# Designing a minibinder against a Methylotenera DUF4265 protein

The target was a DUF4265 domain-containing protein from Methylotenera.

Target sequence: MLSVSFTEVRNAFEFVSSGSPAQHHAYINKDTGEIYWTSSVLTLEEEVPDDLETSSNYIEVPHKNELKLGQSFALSFIDQELPHEYNFVASLFRKRGAYRRFKDMLQYQGLLEKWYAFEAQASDDALIAWCQENGVNLTDTEQ

Starting binder: RLTRRERRELLRFVLNEVIEFLPAQPNFDPEFLDRLMEFLRRFLPPEIAERVERFINSYVRFRYYGSFDDEEELEAMRRRRRRR

All structures and binding outcomes described here were predicted by computation, not measured.

## The binder's first and third helices

Trial 1 changed the binder's R to K at position 8, F to S at 55 and S to H at 58. R8 had paired with target E46, F55 lay against target F15, S18, H24 and L42, and S58 hydrogen-bonded to target Q23. Predicted affinity decreased sharply. The binder shifted, K8 lost the salt bridge and S55 only grazed L42. Losing the buried ring probably outweighed H58's added bond to target H24.

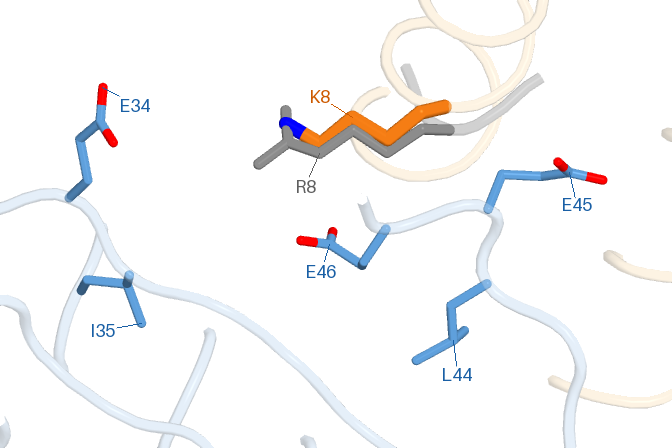
R to K at position 8 near target E45 and E46, with the old side chain gray, the new one orange and target residues blue. Throughout, dashed lines are the polar contacts of just the one model drawn; the text goes by what most predictions agree on, which may be fewer bonds.

Trial 2 made R to H at position 4, L to K at 11 and L to F at 74. R4 had gripped target E45 to E47, L11 rested on target L44, and L74 had no consistent partner. The edits were predicted to destabilize the complex severely. No reliable binding arrangement emerged, so contacts could not show why.

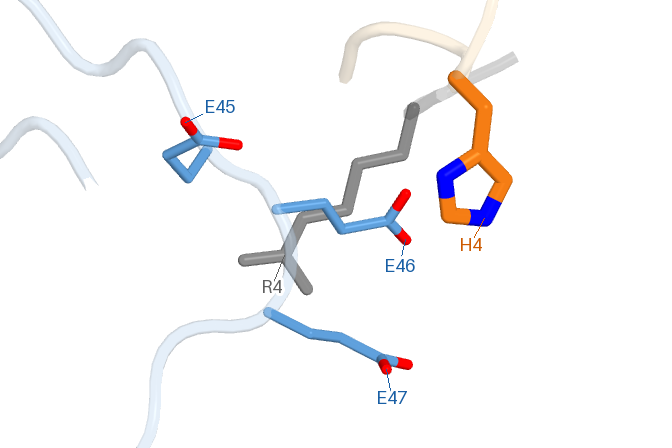
R to H at position 4, with target E45, E46 and E47.

Trial 3 introduced N to F at position 16, beside target N11, and I to F at 19, against target E14 and F15. Predicted affinity decreased steeply. Both rings kept those partners, but binder S58 lost target Q23 and V41, suggesting that the extra bulk disturbed the third helix's seating.

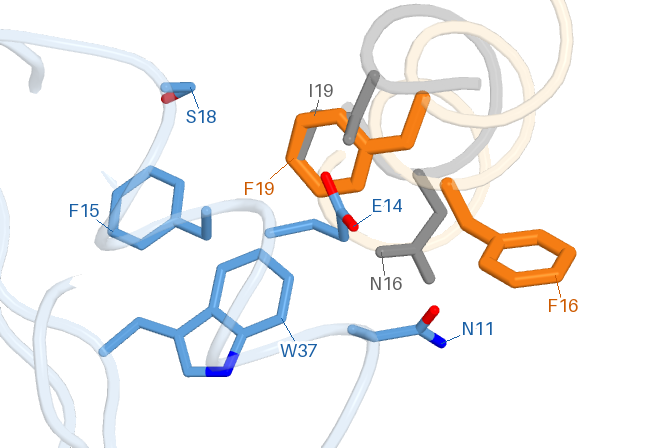
N to F at position 16 and I to F at 19, with target N11, E14, F15 and W37.

Trial 4 tried P to R at position 23 and Y to E at 65. Both old residues had bonded through their backbones, P23 to target K103 and Y116, and Y65 to target G97. The pair was predicted to stabilize the complex and was carried forward as the running best. In a shifted pose, R23 formed salt bridges with target E14 and D124, while E65 made only glancing contacts. The new charge pairs were a plausible cause, though neither edit was tested alone.

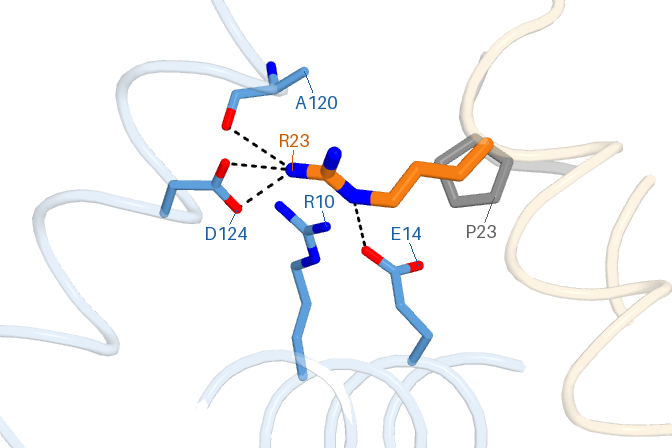
P to R at position 23, with target R10, E14 and D124, the old binder laid onto the new pose.

## The binder's third helix and the loops

Trial 5 made S to A at position 67 and D to Y at 69, which had hydrogen-bonded to target N65 and the G97 backbone, respectively. Predicted affinity held steady. Y69 settled against target P21 and N65, perhaps offsetting the lost bonds.

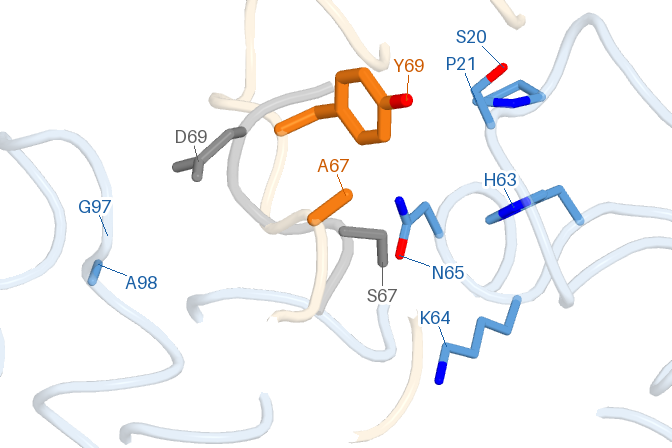
S to A at position 67 and D to Y at 69, with target P21, N65 and G97.

Trial 6 combined Y to Q at position 64, F to N at 68 and D to Y at 69. Y64 had contacted target R100 and K103, F68 nestled among target G70, Q71, A74, F93 and Y99, and D69 bonded to target G97. Modelled stability was essentially unchanged. Q64 lost contact, N68 merely brushed the surface and Y69 met target N65. Despite its many neighbours, F68 appeared replaceable in this combination.

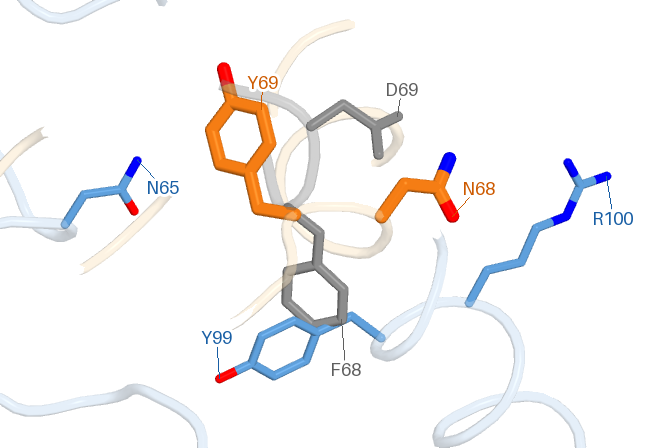
F to N at position 68 and D to Y at 69, with target N65, Y99 and R100, the old binder laid onto the new pose.

Trial 7 paired F to I at position 55, then against target F15 and S18, with Y to H at 64, beside target R100 and K103. A large decrease in predicted affinity followed. I55 touched target F15 and L42 but not S18, and H64 made little contact. Since trial 6 had tolerated losing Y64, position 55 was the likelier cause.

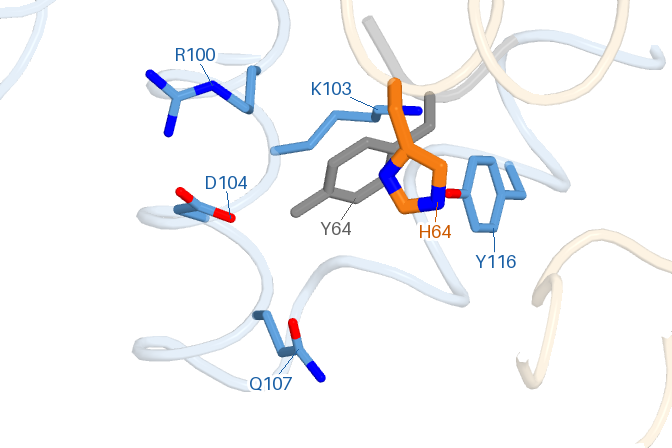
Y to H at position 64, with target R100 and K103.

Trial 8 changed N to A at position 27, which skimmed target L112, E113 and Y116, and D to T at 70, which had no regular partner. Predicted affinity stayed level. A27 lost contact and T70 only grazed target F93 to K95, so both positions seemed peripheral.

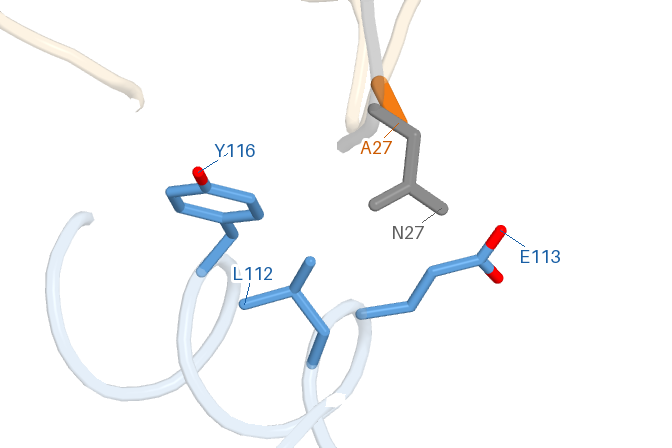
N to A at position 27, with target L112, E113 and Y116.

Trial 9 made E to N at position 20, Y to N at 59 and F to Y at 68. E20 had hydrogen-bonded to target N11, Y59 to target E14, and F68 sat beside target F93 and Y99. This set was predicted to destabilize the complex. Y68 kept most of its packing and bonded to the target L69 backbone, but neither asparagine retained its predecessor's hydrogen bond, perhaps for lack of reach.

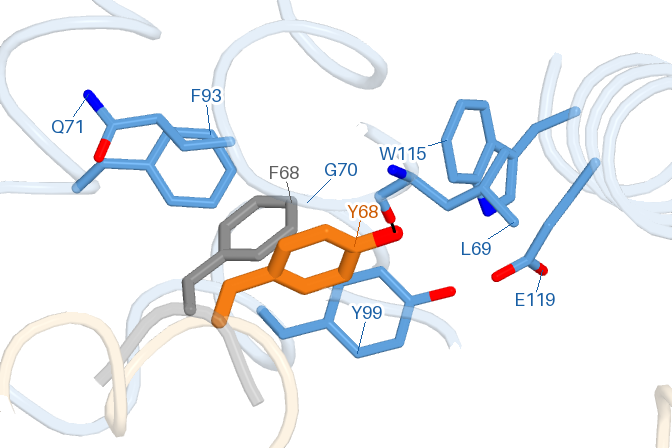
F to Y at position 68, with target L69, F93 and Y99.

## Around the target's E14, E45 and K103

Trial 10 brought F to L at position 55, Y to R at 59 and R to A at 84. F55 had lain on target F15 and S18, Y59 bonded to target E14, and R84 skimmed target E53. Predicted affinity decreased greatly. R59 gained a salt bridge to E14, but L55 lost S18, and binder R4 and R7 loosened from target E45. A hydrophobic side chain alone seemed insufficient at 55.

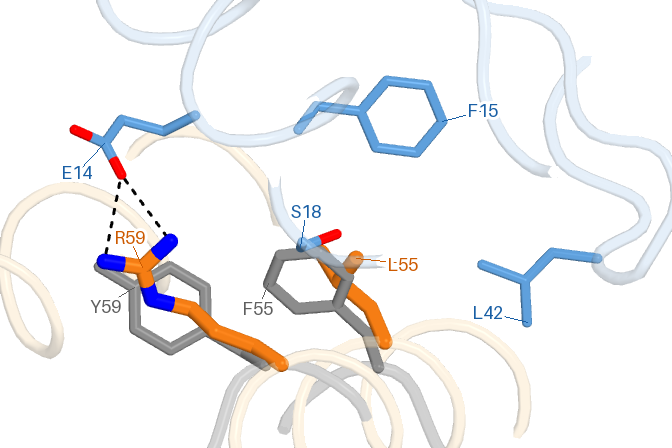
F to L at position 55 and Y to R at 59, with target E14, F15, S18 and L42.

Trial 11 made R to Y at position 12, N to Y at 16 and R to N at 84. R12 had engaged target I35, W37 and E46, N16 bonded to target N11, and R84 brushed target E53. The model predicted a much less stable complex. Y12 stayed on W37 but lost the E46 salt bridge, and Y16 lost its hydrogen bond. Both the missing charge and the bulk at 16 may have hurt.

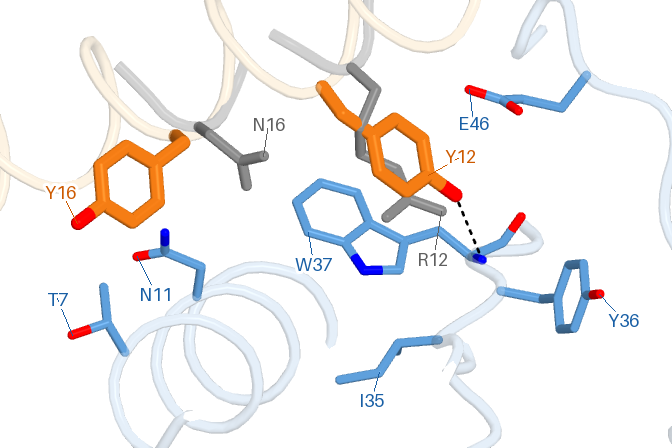
R to Y at position 12 and N to Y at 16, with target N11, W37 and E46.

Trial 12 changed R to E at position 63, Y to Q at 64 and S to A at 67. R63 and Y64 had bonded to target K103 through their backbones, Y64 also leaned on target R100, and S67 bonded to target N65. Predicted affinity increased, and this design became the running best. The pose shifted, with E63 lying against target Y99 and forming a salt bridge with K103. Q64 and A67 made little or no contact and had appeared in neutral trials, so matching the charge of this basic patch was the likeliest explanation.

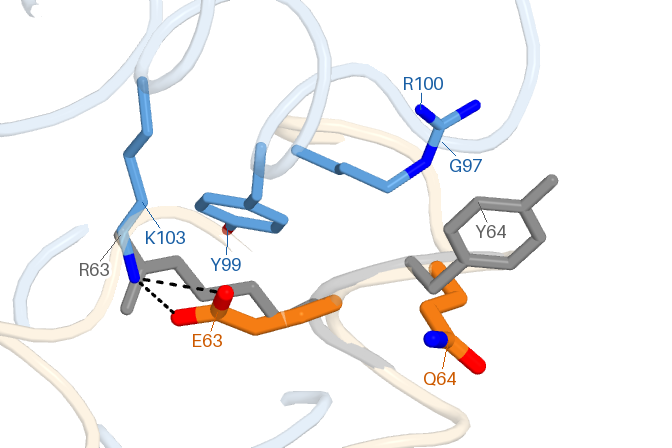
R to E at position 63 and Y to Q at 64, with target Y99, R100 and K103, the old binder laid onto the new pose.

Trial 13 tried R to A at position 7, which paired with target E45, and A to S at 67, which lacked a steady partner. Predicted affinity hardly moved. Binder R4 also lost its bonds to E45, but R8 and R12 took up salt bridges there, suggesting that the arginines could cover for one another.

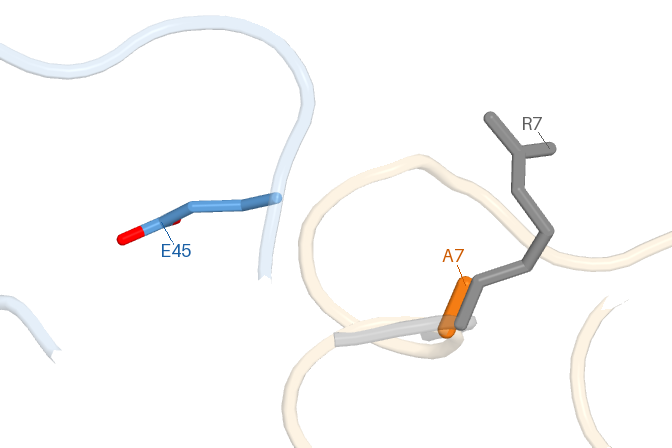
R to A at position 7, with target E45.

## Along the binder's helices and out to their edges

Trial 14 made N to S at position 16, bonded to target N11 and E14, and R to N at 81, paired with target E60 and E66. The complex was predicted to be about as stable. S16 kept only light contacts and N81 none, so these polar links apparently contributed little.

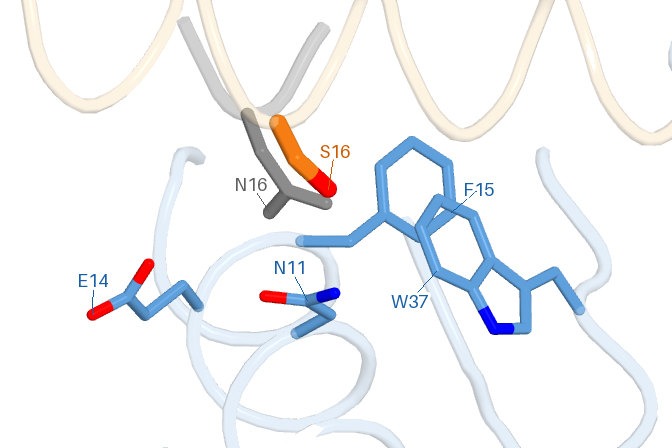
N to S at position 16, with target N11, E14 and W37.

Trial 15 combined R to K at position 4, R to W at 23 and E to Y at 65. R4 had held target E45 to E47, R23 engaged target E14, K103 and Y116, and E65's backbone bonded to target R96. No clear change in predicted affinity resulted. K4 and Y65 made only faint contacts, while W23 lay against target Y116 and E119, possibly trading charge pairing for packing.

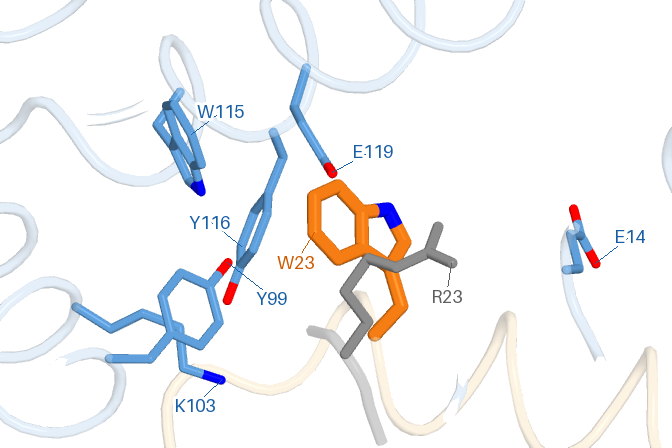
R to W at position 23, with target E14, Y116 and E119.

Trial 16 made N to T at position 16, E to Y at 20 and F to N at 55. N16 had bonded to target N11 and E14, E20 sat near the like-charged E14, and F55 covered target F15, S18, H24 and L42. Predicted affinity decreased. T16 kept only packing on N11, and Y20 bonded to it. N55 hydrogen-bonded to S18 and H24 but left F15, so polar bonds probably could not replace the ring.

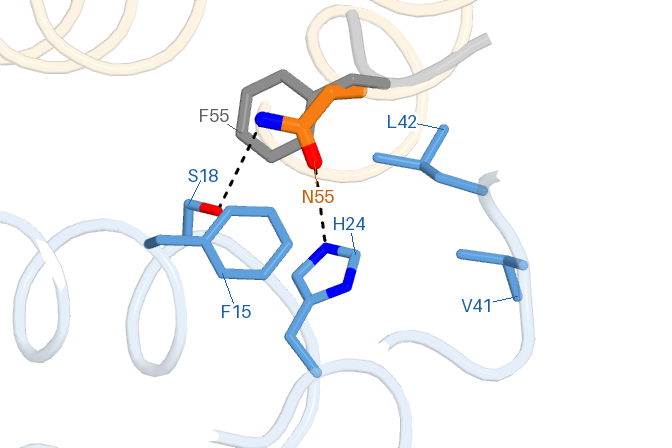
F to N at position 55, with target F15, S18, H24 and L42.

Trial 17 changed D to H at position 69, bonded to the target Q71 backbone, and R to K at 81, paired with target E60 and E66. Computed stability remained much the same. H69 only grazed Q71 and K81 kept the E66 bridge, consistent with both positions being tolerant.

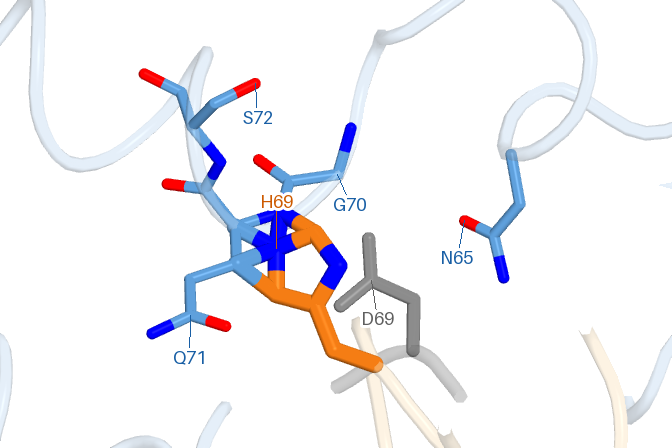
D to H at position 69, with target N65 and Q71.

## The resulting interface

The best design overall came from trial 12, with a confidently modelled interface and higher predicted affinity than the start. It carried P to R at position 23, R to E at 63, Y to Q at 64, Y to E at 65 and S to A at 67.

Final binder: RLTRRERRELLRFVLNEVIEFLRAQPNFDPEFLDRLMEFLRRFLPPEIAERVERFINSYVRFEQEGAFDDEEELEAMRRRRRRR

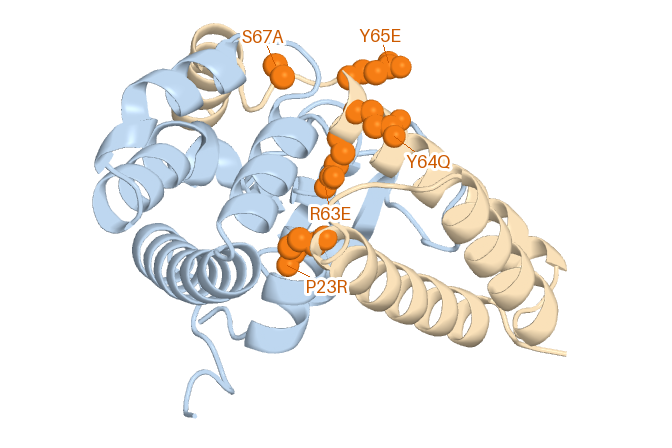
The whole final complex, target pale blue and binder pale orange, with side chains that differ from the start as orange spheres.

The predictions favored phenylalanine at binder position 55, against target F15, S18, H24 and L42. Every trial that replaced it fared worse, although none changed it alone. They also favored a basic first helix facing target E45 and E46, with R12 retained, and hydrophobic L11, L15 and I19 along the target's L44, L42 and F15.

Glutamate at binder position 63 suited target K103, and arginine or tryptophan served at 23, near target Y116. Small polar residues suited 16, and tyrosine at 59 appeared worth keeping. Binder positions 7, 27, 67 to 70 and 81 tolerated changes in the combinations tried. The predictions argued against aromatic bulk at 16, removing the charge at 12 and, most consistently, giving up the ring at 55.